Biochemist: This site mixes greasy and charged side chains around a strand edge, so a binder has to satisfy backbone hydrogen bonds and a patchy surface together. The target is the FDX-ACB domain of the phenylalanine--tRNA ligase beta subunit from Buchnera aphidicola subsp. Baizongia pistaciae.

Target sequence: SLYPRCSRDISIIVNDSIAADEILKVSKNVFLDKIVEVKLFDVFYGKNVGLNKKSLSLRFIFGSSKRTLSEEIISNCLNECIRILQEKFNAILR

Our starting minibinder, 92 residues long: GSYDKDNYVELEVPAYPGSKEKVPVRIYKAKDGFRLPEEDSPDAVRRARDKLMKSLETGDYSDFKPPSEDLKMTEEQKREFLEEVRELYEAQ

Structural biologist: All the structures and outcomes here are computed, and none has experimental confirmation. The binder's third strand pairs with the target's strand around V43 and Y45, while its first helix lies against target D16, D21, L40, V43 and Y45.

Biochemist: With that as the working design, does R35K cost us anything in binding?

Structural biologist: Yes, it is predicted to lose binding. R35, on the pairing strand, lies against target D42 and F44 and forms a salt bridge with D42. Lysine gives no reliable pose despite keeping the charge, so arginine's reach or flat guanidinium may matter.

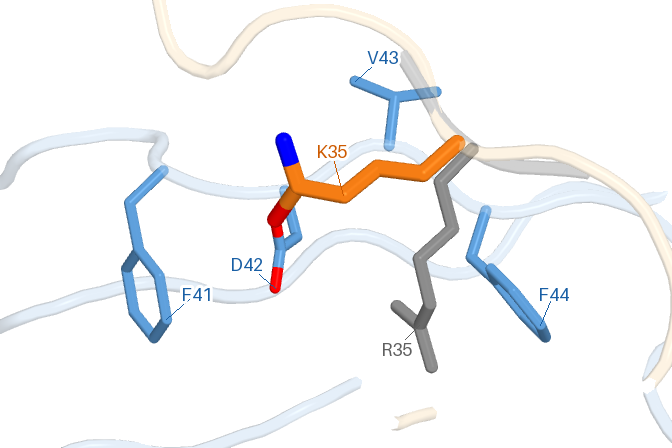
R35K beside target D42 and F44, with the old side chain gray, the new one orange and target residues blue. The close-ups each come from a single predicted structure, whose polar contacts are dashed; the text follows the consensus of the predictions, so the two can differ.

Biochemist: What is the impact of F34S on binding strength?

Structural biologist: Predicted strength decreases. F34, on the same strand, makes a backbone hydrogen bond with target Y45 and rests against it. With serine the placement becomes uncertain, perhaps because so little nonpolar surface remains.

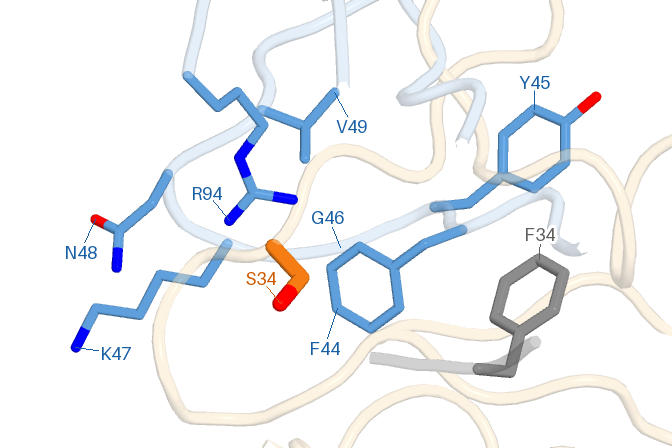
F34S with target F44, Y45, G46 and K47.

Biochemist: Which way does L36V shift affinity?

Structural biologist: Downward, in the prediction. L36 pairs its backbone with target V43 and leans on Y45. The valine design has no dependable pose; its shorter side chain may not reach the ring.

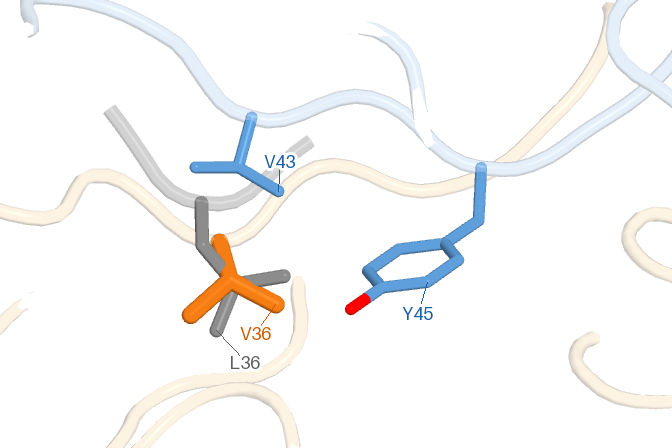
L36V near target V43 and Y45.

Biochemist: Does F34M reduce affinity?

Structural biologist: Yes, computed affinity falls, and no clear arrangement replaces the contacts with target Y45. Methionine is nonpolar, but may be too flexible here.

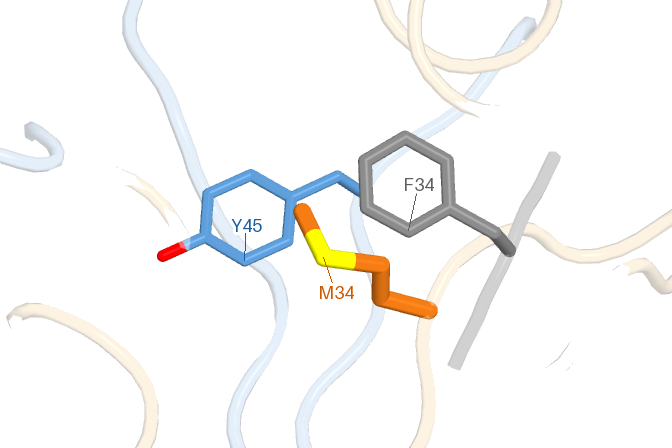
F34M next to target Y45.

Biochemist: Suppose we introduce L36A. What happens?

Structural biologist: Binding is expected to weaken, and the docking is doubtful. A methyl group presumably covers little of target Y45, which fits the valine result.

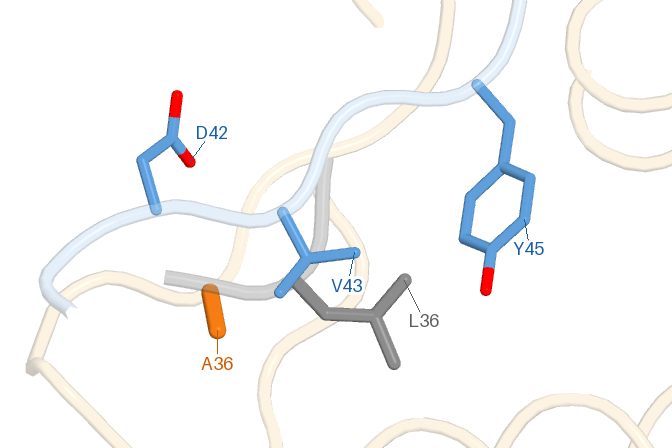
L36A with target D42, V43 and Y45.

Biochemist: Is there a cost to F34L?

Structural biologist: Yes, predicted binding suffers. Leucine yields no trustworthy pose in place of phenylalanine's fit against target Y45, so hydrophobicity alone seems insufficient.

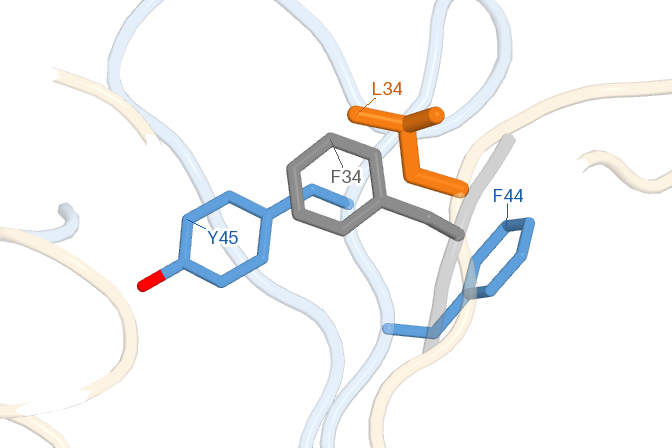
F34L beside target F44 and Y45.

Biochemist: How does F34Y affect binding strength?

Structural biologist: Modelled strength decreases, and the complex is poorly defined. The ring that met target Y45 is retained, so the added hydroxyl may be unwelcome, though no contact shows why.

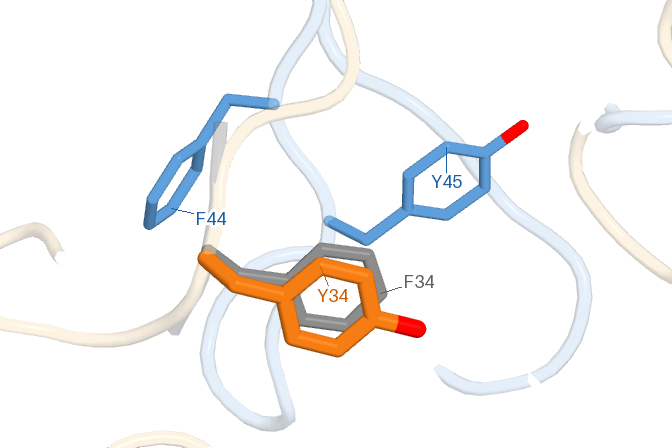
F34Y alongside target F44 and Y45.

Biochemist: In which direction does R35E move affinity?

Structural biologist: Predicted affinity drops, with no convincing pose. The swap replaces the salt-bridge partner of target D42 with another acid, which would plausibly repel it.

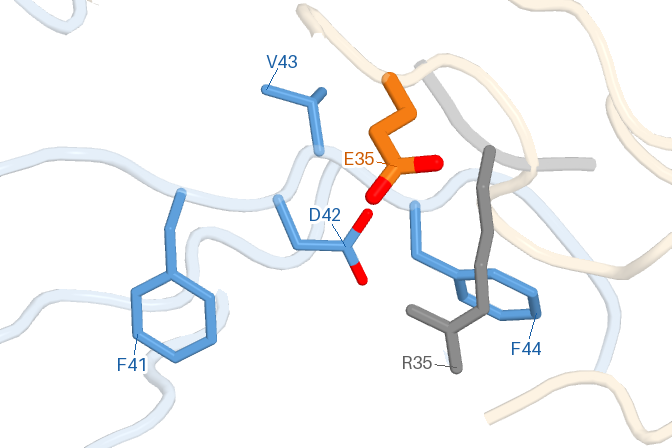
R35E near target D42 and F44.

Biochemist: Does G33W lower affinity?

Structural biologist: Yes, it is predicted to. G33, on the pairing strand, only grazes target F44, Y45 and G46. Tryptophan leaves the pose unresolved; it may crowd the strands or disfavor a backbone shape that glycine allows.

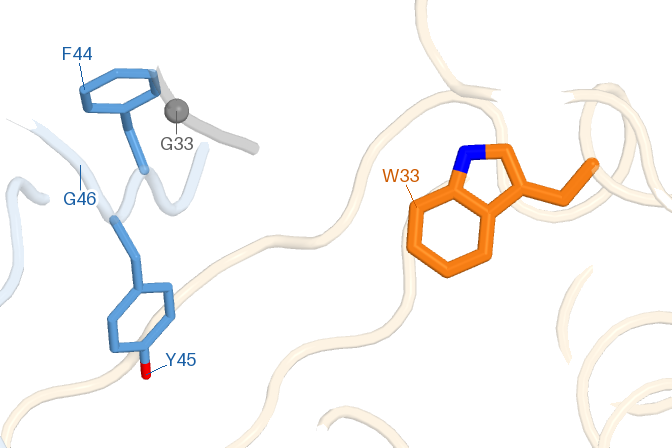
G33W with target F44, Y45 and G46.

Biochemist: What would happen with F34I?

Structural biologist: Little change in predicted binding. Isoleucine keeps both the backbone bond and the packing with target Y45. Binder R46 gains a hydrogen bond to the target's D16 backbone, while binder R49 loses its hydrogen bond to Y45 and binder Q92 leaves target G50.

So a ring is not essential. Isoleucine's beta branch favors strands, which may explain why it fares better than leucine. The working design keeps F34.

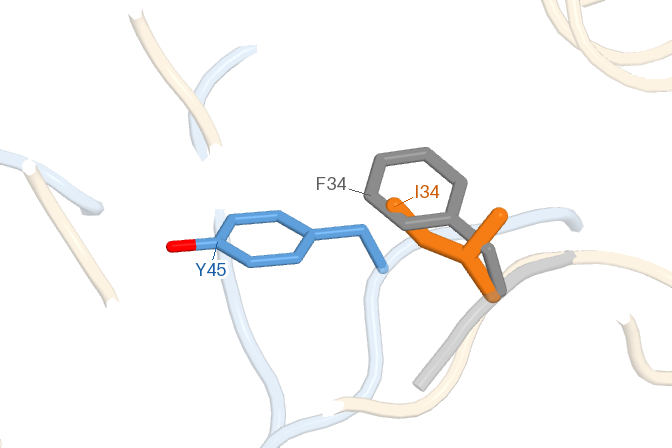
F34I against target Y45.

Biochemist: Do we pay anything for F34D?

Structural biologist: Yes, binding is lost in the prediction, and the binder has no settled position. Aspartate is short, charged and a poor strand former, probably a bad substitute against target Y45.

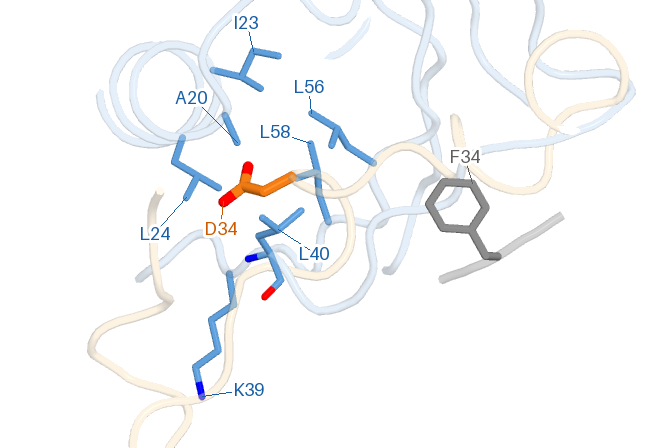
F34D with target residues including A20, L24 and L40.

Biochemist: What does D32P do to binding strength?

Structural biologist: Predicted strength decreases. D32, in the loop before the pairing strand, touches target K47 and shares a backbone hydrogen bond with it. Proline gives no reliable pose. It lacks an amide hydrogen and restricts the backbone, either of which could disturb that pairing.

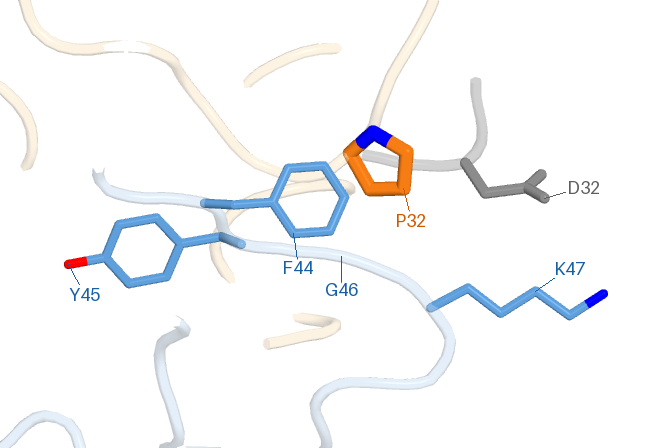
D32P near target Y45, G46 and K47.

Biochemist: Where does L36H take affinity?

Structural biologist: Downward, as modelled, with the placement in doubt. Histidine has bulk but is flat and polar, so it probably imitates leucine poorly beside target V43 and Y45.

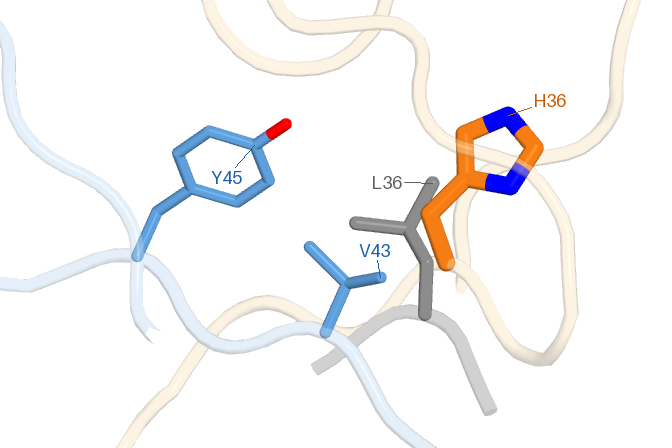
L36H beside target V43 and Y45.

Biochemist: Does D40N reduce affinity?

Structural biologist: No, it raises predicted affinity greatly. Binder D40, in the loop after the pairing strand, has no steady target contact, and asparagine only brushes target L40. Binder P42 gains packing on target L24, while binder L36 loses its packing on target Y45 and binder R49 its hydrogen bond to that residue.

These contacts hardly explain so large a gain. Removing a negative charge may help at a site bearing the target's D16, D21 and D42. D40N joins the working design.

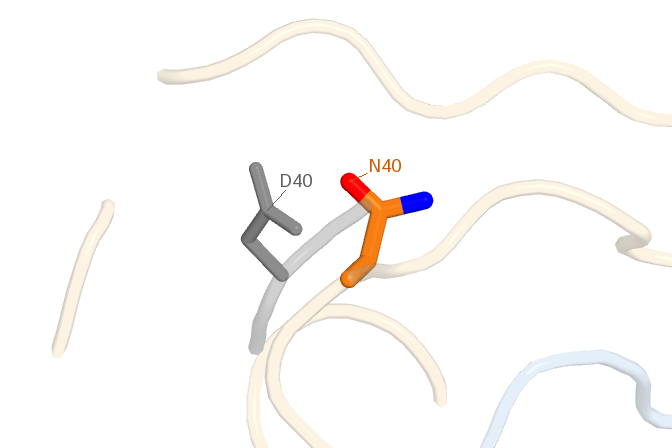
D40N in the binder, with no target residue close enough to be drawn.

Biochemist: Suppose we add R49Y to that.

Structural biologist: Binding is expected to weaken sharply. R49, on the first helix, forms a salt bridge with target D16 and lies against Y45. The tyrosine design has no credible pose. A ring could offer packing, but cannot replace the charge pair.

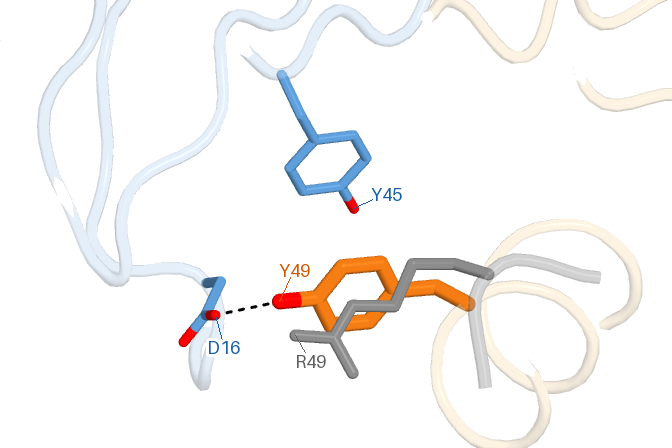
R49Y with target D16 and Y45.

Biochemist: Does S41V cost us binding?

Structural biologist: Yes, predicted binding declines. Neither serine nor valine at this loop position touches the target steadily, but neighboring binder P42 loses its contact with target D21. The effect looks indirect: serine often caps the start of a helix, and valine cannot.

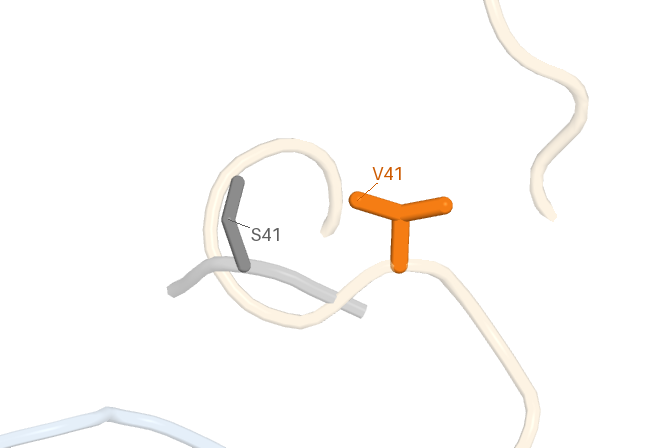
S41V in the binder, with no target residue near enough to be drawn.

Biochemist: What is the impact of F34S now that the working design carries D40N?

Structural biologist: Computed strength decreases steeply. F34 still bonds to and rests on target Y45, and serine again leaves the pose uncertain. The loop swap apparently does not make up for that loss.

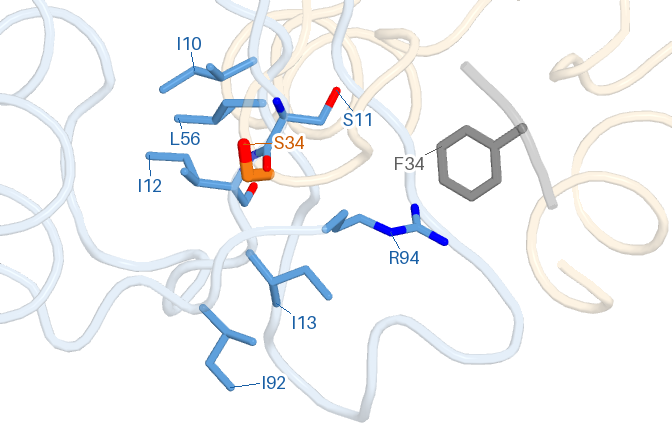
F34S in the D40N background, with target residues including I10, I12 and L56.

Biochemist: Which way does E38A push affinity?

Structural biologist: Upward, by a large predicted margin. In the working design, loop residue E38 makes only glancing contact with target F41. Alanine nestles against target L40 and F41 and forms a backbone hydrogen bond with F41. Binder L36 regains its packing on target Y45, while binder P42 leaves target L24.

A small, uncharged side chain probably lets the loop settle closer and extend the strand pairing. Shedding another acid may help too. The working design takes E38A.

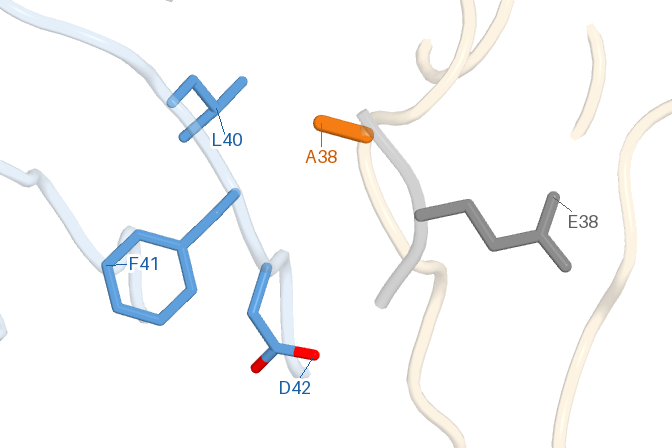
E38A beside target L40, F41 and D42.

Biochemist: Does L88F reduce affinity?

Structural biologist: Yes, predicted affinity falls heavily. L88, on the second helix, sits against target K47 and L51. Phenylalanine keeps those contacts and also reaches target G46, so the contacts don't explain the drop. The rigid ring may simply fit less well. We keep leucine.

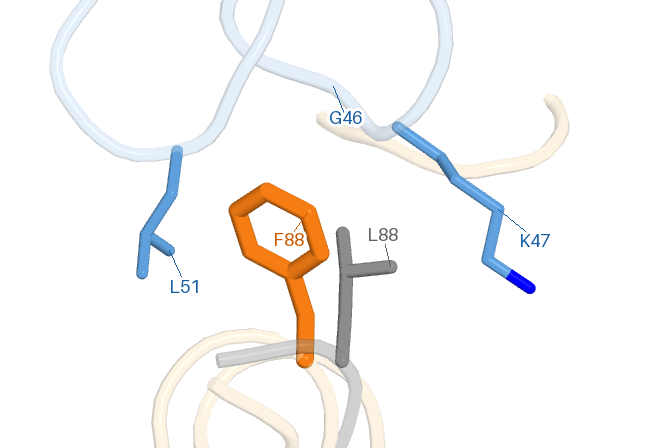
L88F with target G46, K47 and L51.

Biochemist: Which design comes out best overall?

Structural biologist: D40N+E38A, which is predicted to bind far better than the start and has a confidently modelled interface.

Its sequence: GSYDKDNYVELEVPAYPGSKEKVPVRIYKAKDGFRLPAENSPDAVRRARDKLMKSLETGDYSDFKPPSEDLKMTEEQKREFLEEVRELYEAQ

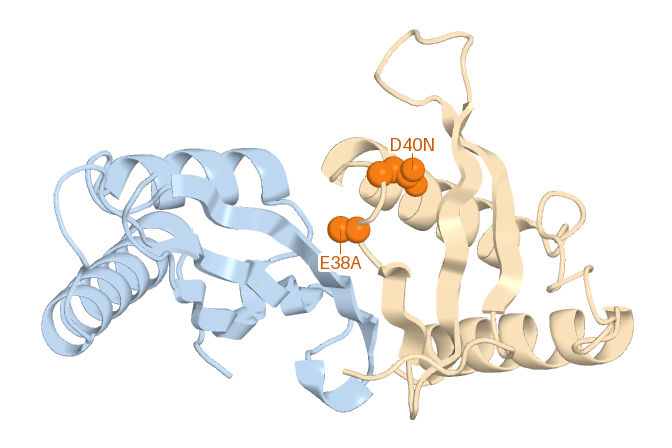
The whole final complex, with the target pale blue, the binder pale orange and the side chains changed by D40N+E38A as orange spheres.

Biochemist: So what does this target want from a binder?

Structural biologist: The predictions favor a continuous backbone pairing, from binder D32, F34, L36 and A38 to target K47, Y45, V43 and F41 respectively. On the binder, position 34 suits phenylalanine or isoleucine, and position 36 suits leucine, both against target Y45. Arginine is favored at 35, facing target D42, and at 49, facing target D16. Binder R46 also pairs with D16, although no swap tests it.

Around that core, the binder does best with alanine at 38, asparagine rather than aspartate at 40, serine at 41 and leucine at 88. The predictions argue against proline at 32, a large ring at 33, polar or differently shaped nonpolar replacements at 34 and 36, giving up arginine at 35 or 49, and acids at 38 and 40. They also disfavor phenylalanine at 88, even though it touches more of the target.